Side-chain changes in a minibinder against hypoxanthine phosphoribosyltransferase

The target, hypoxanthine phosphoribosyltransferase: MEHGIERVLISEQEIEAVVARLGREITAAYQSVEQLDLVVVGLLRGSFMFMADLVRQIKLPMVVDFLTVSSYGAGTVSSGNVKVVMDLDQSIEGKDILMVEDIIDTGHTFNKIIGLIRHRRPRSLKICTFLSKPSRRLVEVPIDFCGLTIPDEFACGYGLDHAQKYRNLPYVGVLEPALIKGQ

The starting minibinder, 93 residues long: DDDDDADAAARSEKFLQYVIVFLKMMLQRNSKGSSSSSAQEEFDRIAEMVVSRFAGKRPTDELFDDVVDIIVDNIGDAEEAAERILEAFDKYS

Modelled complex:
Amino acid sequence: MEHGIERVLISEQEIEAVVARLGREITAAYQSVEQLDLVVVGLLRGSFMFMADLVRQIKLPMVVDFLTVSSYGAGTVSSGNVKVVMDLDQSIEGKDILMVEDIIDTGHTFNKIIGLIRHRRPRSLKICTFLSKPSRRLVEVPIDFCGLTIPDEFACGYGLDHAQKYRNLPYVGVLEPALIKGQ
Amino acid sequence: DDDDDADAAARSEKFLQYVIVFLKMMLQRNSKGSSSSSAQEEFDRIAEMVVSRFAGKRPTDELFDDVVDIIVDNIGDAEEAAERILEAFDKYS
């Protein structure tokens, strides 16, 4: 067990099984779409590991792209304002978009991202998240593919960090309570 | 102990696989989906450099975050990203 981790919340084996299931669900959802033009968009940095694993489990032709945003205001409270830092490479008008995120908790930032993408008039837009924290939800977010619902814990690992640590862990862990207070 | 070393080696290999997968995706994105022998040769060259330079190293949290930042900051230029990743490997060796 890595220092600072109280316990394993989601093991490496559980992650593998969840990602495989999501890949099957996504494949099934799109495989009958006529003239599919799938773009799978990863929201970096947190989705780095999840995105790499997930796209290899989706058995469809796809274009892979990436997006990064920043929360304007940079405070402890989500402002809901979003600035695109790294944008998509090409127009997505008329295309089938799958947005991929590591975790959705309050939903503020992600809801704004959904709005930005819808404004570009894709033919379809679906949402995949590895984790959902509905206890923290403040804004409704339409999630089409959800890996796992987790309790209100300070989770890290598998791309999720705390103070730029633990992102590299092959599992999702719960931080020791003492480390949480030092946010 | 032997279990901790095996876990660290597995995490090092996994980290390297993620880096290589992203560099491949970046090259494919830059070519706009067209396949060519020169693009594959470029990927093979870049992948070999990254693999050989990382041999025997362990990813720290700092190295991992730096590499992810380099990929994001250089998404449009896989060769530049690879050069900066190699510099990061040397910094944390």

The site centres on a hydrophobic patch, formed by the target's helical Phe48, Met49 and Ala52 and its strand residues Leu44, Phe66 and Met86. Charged target residues, including Arg45, Asp53, Asp89 and Arg167, border it. The binder meets this surface mainly with its first and third helices.

All structures and outcomes here come from computer prediction, not from measurement. Each candidate is made from, and compared with, the parent sequence, meaning the best design so far.

1. The first candidate has tyrosine in place of Lys14 and threonine in place of Val68. The predicted effect is strongly negative. In the parent sequence, Lys14 on helix 1 forms a salt bridge with target Glu12, while Val68 on helix 3 rests against target Arg45 and Phe48. The candidate cannot be placed reliably on the target. Either the lost charge or the new hydroxyl at a hydrophobic contact could be responsible, and both swaps are dropped.

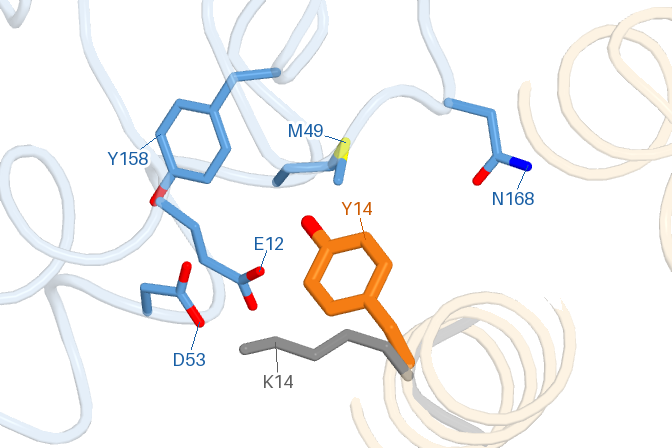
Tyrosine (orange) in place of Lys14 (gray), overlaid on the parent's pose, with target residues including Glu12, Met49 and Asp53 in blue. Each close-up shows one of several predicted models, with close polar atoms joined by dashes; the text follows the consensus of the predictions, so the two can differ.

2. With asparagine in place of Ser31 and leucine in place of Ile75, the predicted effect is positive. Position 31, on helix 1, makes no lasting target contact either way. In a binder loop, Ile75 lies against target Phe66 and Met86, and leucine reaches target Leu44 as well. Binder Arg29 adds packing on target Asp65 and Phe66, although it and the binder's own Asp65 each lose a salt bridge. Leucine's branching may fit the patch better, but its contribution is not isolated. Both swaps are kept.

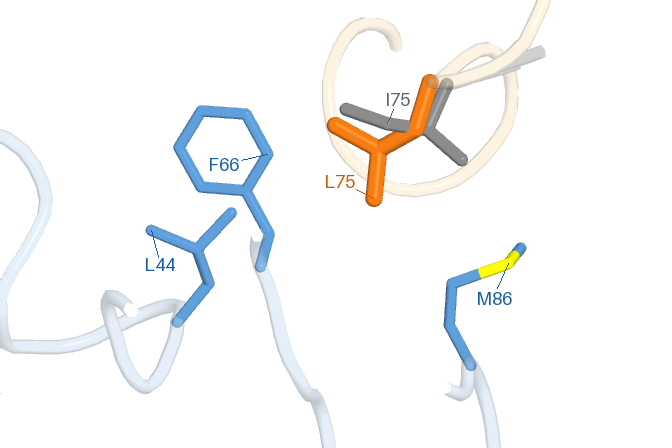
Leucine in place of Ile75, with target Leu44, Phe66 and Met86.

3. Leucine in place of Pro59, in the loop before helix 3, has a positive predicted effect. Both side chains only graze target Asn168, and binder Met25 and Asp61 each lose some packing, so the contacts do not explain the gain. Releasing the constraint of the proline ring may let the loop settle differently. Leu59 joins the parent sequence.

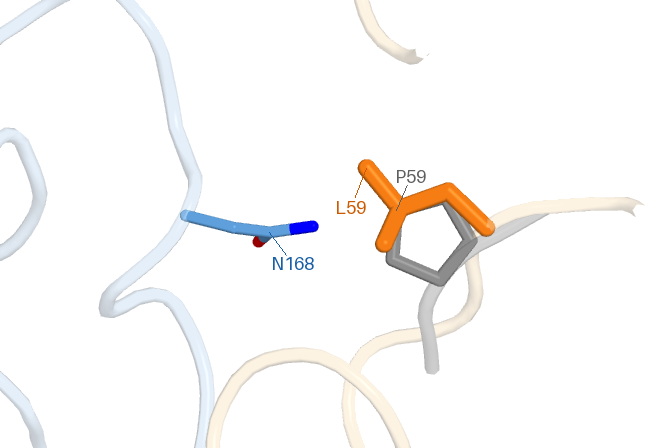
Leucine in place of Pro59, near target Asn168.

4. This candidate carries proline in place of Phe22, glutamate in place of the binder's Asp65 and lysine in place of Asp69. The predicted effect is sharply negative. Phe22, on helix 1, normally nestles among target Leu44, Phe48, Ala52 and Phe66, while the two helix 3 aspartates pair with target Arg167 and Arg45, respectively. No dependable complex emerges after the swaps. Proline removes the aromatic ring and may distort the helix, and lysine may repel the target's Arg45. The parent sequence stands.

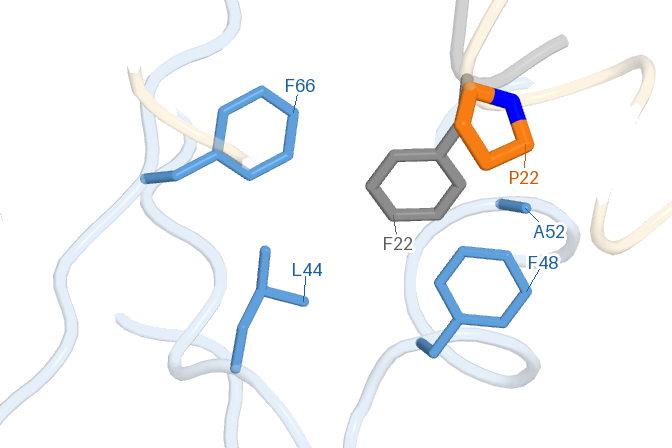
Proline in place of Phe22, overlaid on the parent's pose, with target Leu44, Phe48, Ala52 and Phe66.

5. Glycine in place of Lys32, asparagine in place of Leu59 and tyrosine in place of Phe64 together have a negative predicted effect. Loop residue Lys32 holds target Asp89 through a salt bridge and a hydrogen bond to its backbone, whereas glycine merely brushes target Val63. Asn59 has no stable partner. On helix 3, Tyr64 retains phenylalanine's contacts, adds target Gly159 and Arg45, and hydrogen-bonds to the latter's backbone. Added contacts at one position thus need not make a better design. None of these swaps is kept.

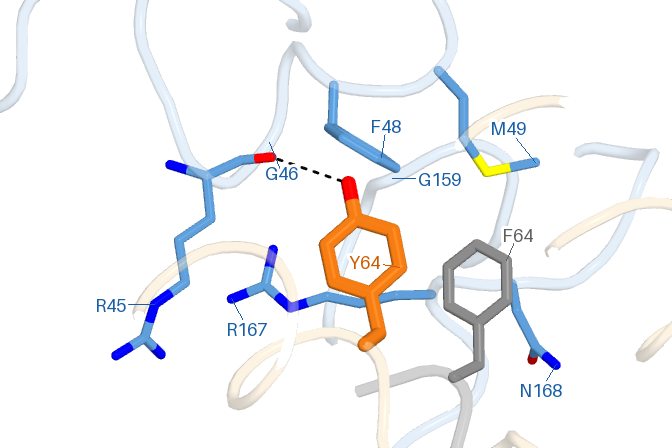
Tyrosine in place of Phe64, with target residues including Arg45, Phe48, Gly159 and Arg167.

6. Threonine in place of Val72 is essentially neutral in the prediction. This helix 3 valine touches target Leu44 and Arg45, and threonine, similar in shape but more polar, retains only the arginine. The contact with the leucine therefore seems to contribute little. Without a gain, the parent sequence keeps valine.

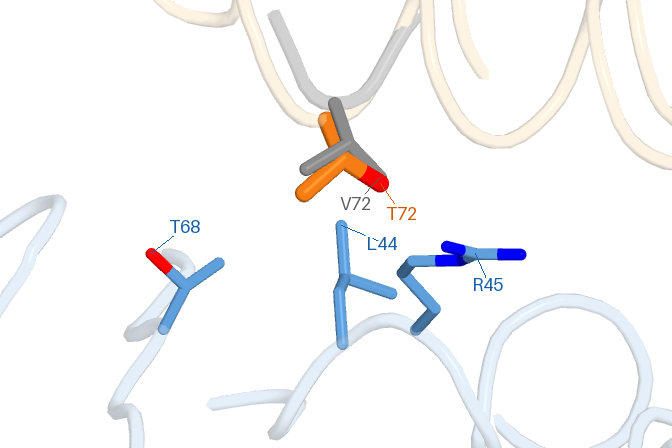
Threonine in place of Val72, with target Leu44, Arg45 and Thr68.

7. Next come histidine in place of Phe22, lysine in place of Arg29 and glutamine in place of Asp73. Their predicted effect is negative by a wide margin. In the parent sequence, Phe22 sits in the hydrophobic patch, Arg29 on helix 1 forms a salt bridge with target Asp65, and Asp73 on helix 3 just reaches target Arg45. The candidate's placement is too uncertain to show new contacts. Burying a smaller, polar ring at position 22 is a plausible cost, though the other swaps may share the blame. All are discarded.

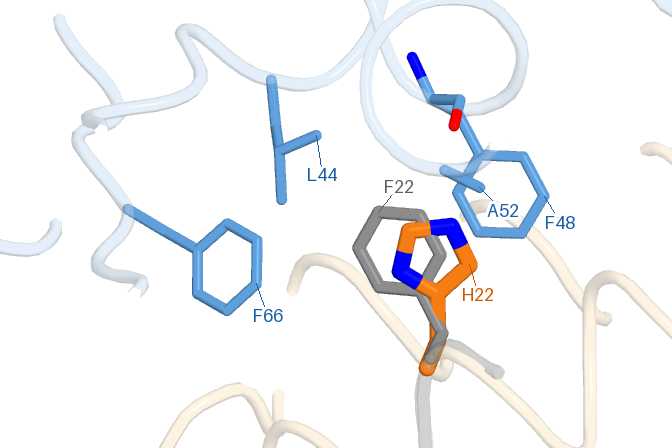
Histidine in place of Phe22, overlaid on the parent's pose, with target Leu44, Phe48, Ala52 and Phe66.

8. For leucine in place of Phe22, methionine in place of Lys32 and phenylalanine in place of Leu75, the predicted effect is strongly negative. Phe22 and Leu75 both lean on target Leu44 and Phe66, and Lys32 pairs with target Asp89. The candidate finds no convincing position on the target. All the new side chains are hydrophobic, which suggests that shape or charge matters here too. The parent sequence is unchanged.

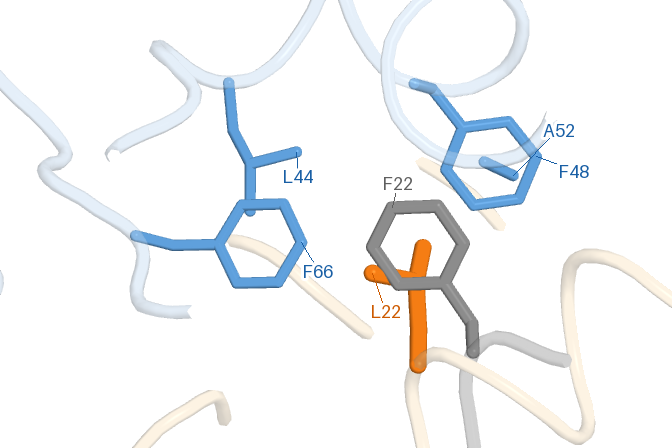
Leucine in place of Phe22, with target Leu44, Phe48, Ala52 and Phe66.

9. This candidate combines lysine in place of Tyr18, alanine in place of Thr60 and phenylalanine in place of Ile71. A large negative effect is predicted. Tyr18, on helix 1, spreads over target Phe48, Met49 and Ala52 and hydrogen-bonds to target Asp53. Lysine forms a salt bridge with that aspartate, but packs only against the methionine and brings its charge close to target Arg56. Ala60 loses a faint loop contact with target Asn168, while position 71 on helix 3 still meets target Phe48. Lost ring packing and charge repulsion are likely, though unproven, causes. Nothing is carried forward.

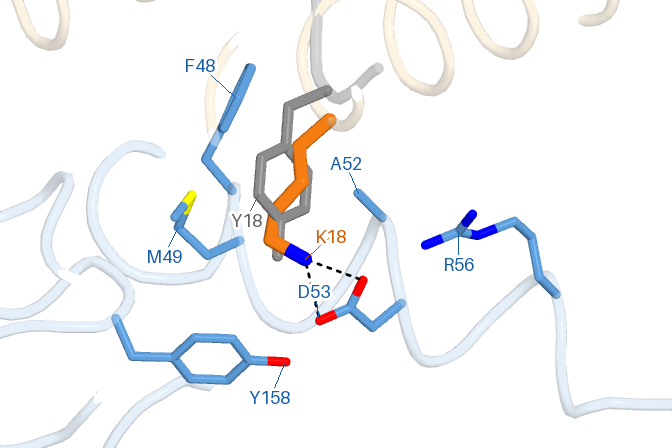
Lysine in place of Tyr18, with target residues including Phe48, Met49, Asp53 and Arg56.

10. Tyrosine in place of Phe64, now alone, has a strongly negative predicted effect. Either ring lies against target Phe48, Met49, Arg167 and Asn168, and the hydrogen bond seen in candidate 5 is absent. Elsewhere, binder Leu59 gains packing on target Asn168 and binder Val72 loses target Arg45. These small shifts hardly explain so large a drop, though the hydroxyl may be awkward to accommodate. Phenylalanine stays.

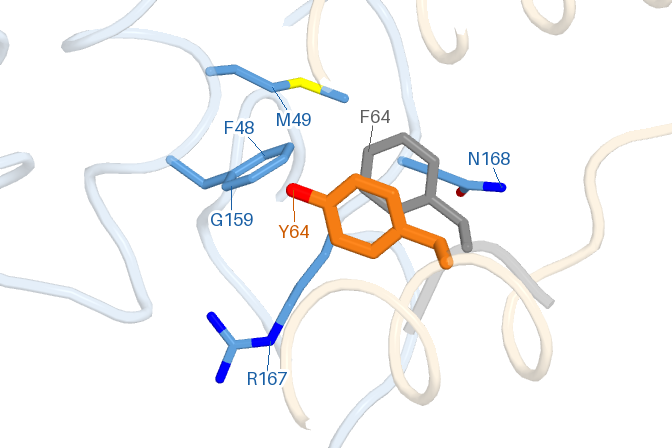
Tyrosine in place of Phe64, with target Phe48, Met49, Gly159, Arg167 and Asn168.

11. With glutamate in place of Asp61, at the start of helix 3, the predicted effect is positive. Aspartate hydrogen-bonds to target Asn168. Glutamate instead lies along target Lys165 and Asn168 and hydrogen-bonds to the backbone of target Tyr166. Since the charge is the same, the benefit probably comes from the extra methylene and the reach it gives into this target loop. Glu61 enters the parent sequence.

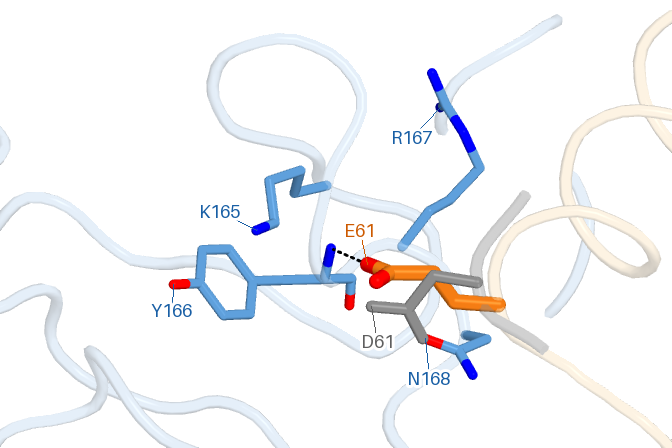
Glutamate in place of Asp61, with target Lys165, Tyr166, Arg167 and Asn168.

12. Leucine in place of Met25 is paired with tyrosine in place of Phe64, and the predicted effect is heavily negative. From helix 1, the flexible methionine reaches the target's Val55, Val64 and Phe66, whereas the shorter, branched leucine meets only target Val64. Binder Tyr64 has the same partners as phenylalanine. Because tyrosine alone already fares poorly, the cost of leucine cannot be judged. Neither swap is retained.

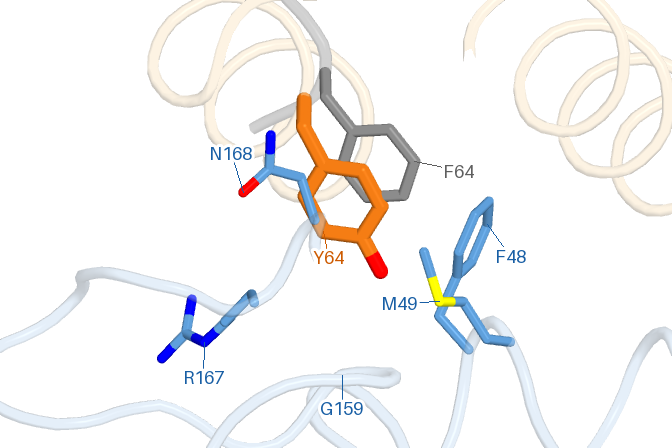
Tyrosine in place of Phe64, among target Phe48, Met49, Gly159, Arg167 and Asn168.

13. Here the swaps are glutamine in place of Ala8, leucine in place of Ile46 and asparagine in place of Gly76. The predicted effect is positive. Positions 8 and 46, on helices 1 and 2, have no consistent target contact before or after. Loop residue Gly76 has none either, while asparagine skims target Met86 and Asp89. Binder Asp73 gains a salt bridge with target Arg45, and binder Phe22 loses touch with target Met51. The benefit may be indirect and cannot be assigned to one swap. All three are kept.

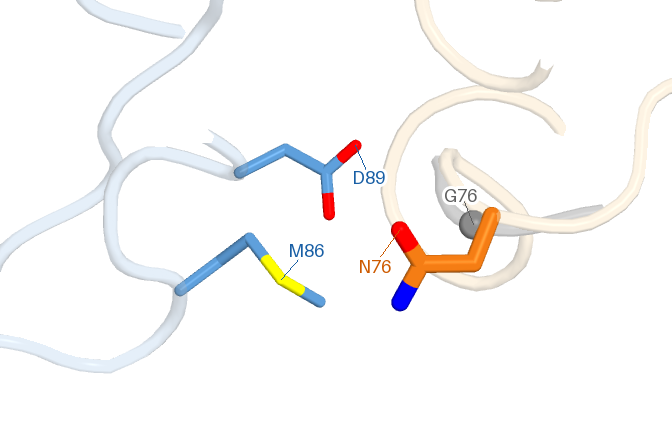
Asparagine in place of Gly76, near target Met86 and Asp89.

14. Helix 3 receives tryptophan in place of the binder's Asp65, glutamine in place of Val68 and aspartate in place of Val72. The predicted effect is large and negative. In the parent sequence, Asp65 pairs with target Arg167, and the valines between them cover target Leu44, Arg45 and Phe48. No trustworthy arrangement is found for the candidate. Trading a salt bridge for bulk while making a hydrophobic face polar probably spoils the fit. The swaps are set aside.

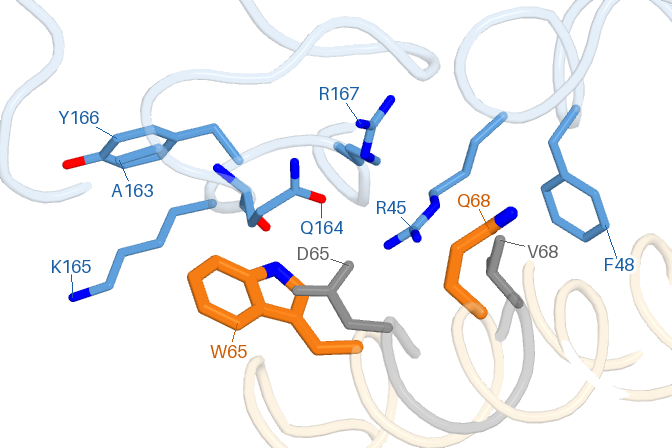
Tryptophan in place of binder Asp65 and glutamine in place of Val68, with target residues including Arg45, Phe48 and Arg167.

15. When leucine in place of Phe22 is the only swap, the predicted effect is strongly negative. Leucine still touches target Phe48 and Phe66 but no longer reaches target Leu44 or Ala52. Binder Asp73 also loses its salt bridge with target Arg45. The pocket appears to need a broad, nonpolar ring, which is consistent with the proline and histidine candidates. Phe22 remains.

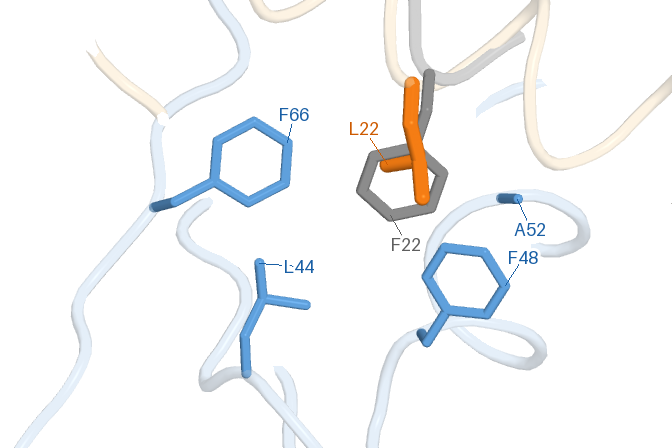
Leucine in place of Phe22, among target Leu44, Phe48, Ala52 and Phe66.

16. Alanine in place of Ser37 and serine in place of Ala47 have no appreciable predicted effect. Both positions lie on helix 2, and neither the old nor the new side chains engage the target in any sustained way, which probably explains the indifference. The parent sequence is retained.

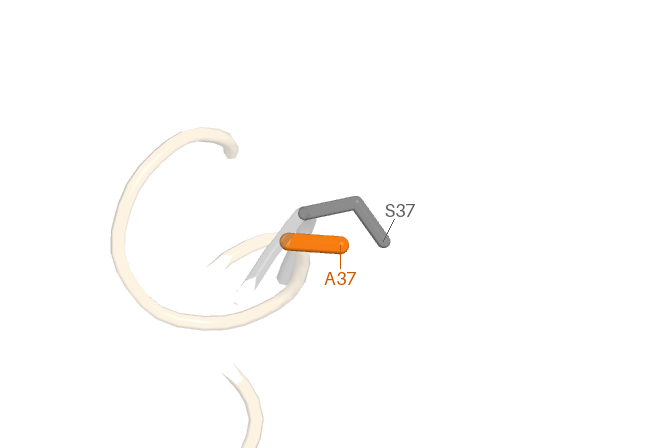
Alanine in place of Ser37, with no target residue close enough to draw.

The best design overall is candidate 13: DDDDDADQAARSEKFLQYVIVFLKMMLQRNNKGSSSSSAQEEFDRLAEMVVSRFAGKRLTEELFDDVVDIIVDNLNDAEEAAERILEAFDKYS

It differs from the start by Gln8, Asn31, Leu46, Leu59, Glu61, Leu75 and Asn76. Their combined predicted effect is strongly positive, and the interface is modelled with confidence.

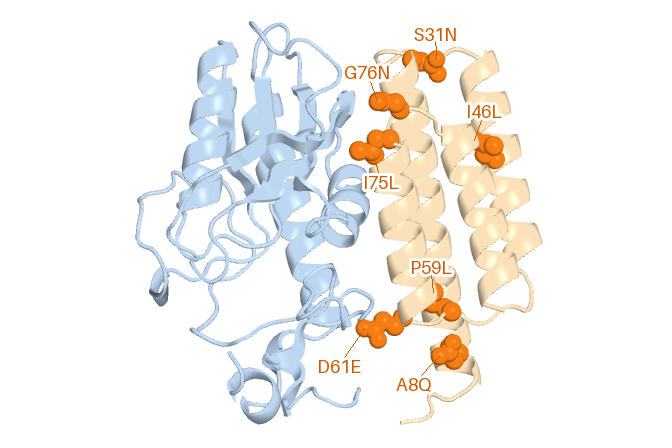
The final complex, with the target pale blue, the binder pale orange and side chains that differ from the start as orange spheres.

Against this target, the predictions favor a closely fitted aromatic core. Binder Phe22 fills the pocket among target Leu44, Phe48, Ala52 and Phe66, and binder Phe64 lies against target Phe48 and Met49. Single swaps support phenylalanine at both positions. Evidence for the binder's Tyr18, and for the surrounding aliphatic Met25, Val68 and Leu75, comes from contacts and combined swaps and is less direct.

At the rim, the predictions favor glutamate over aspartate at binder position 61 and leucine over proline at 59. The best model also matches charges: binder Arg29 and Lys32 face target aspartates, while binder Asp65, Asp69 and Asp73 face target arginines. Threonine is tolerated at binder position 72, as are the small exchanges at 37 and 47.

The predictions argue against a smaller or more polar side chain at binder position 22 and a hydroxyl on the ring at 64. More tentatively, they disfavor placing charges on the hydrophobic patch or setting a positive side chain beside a target arginine.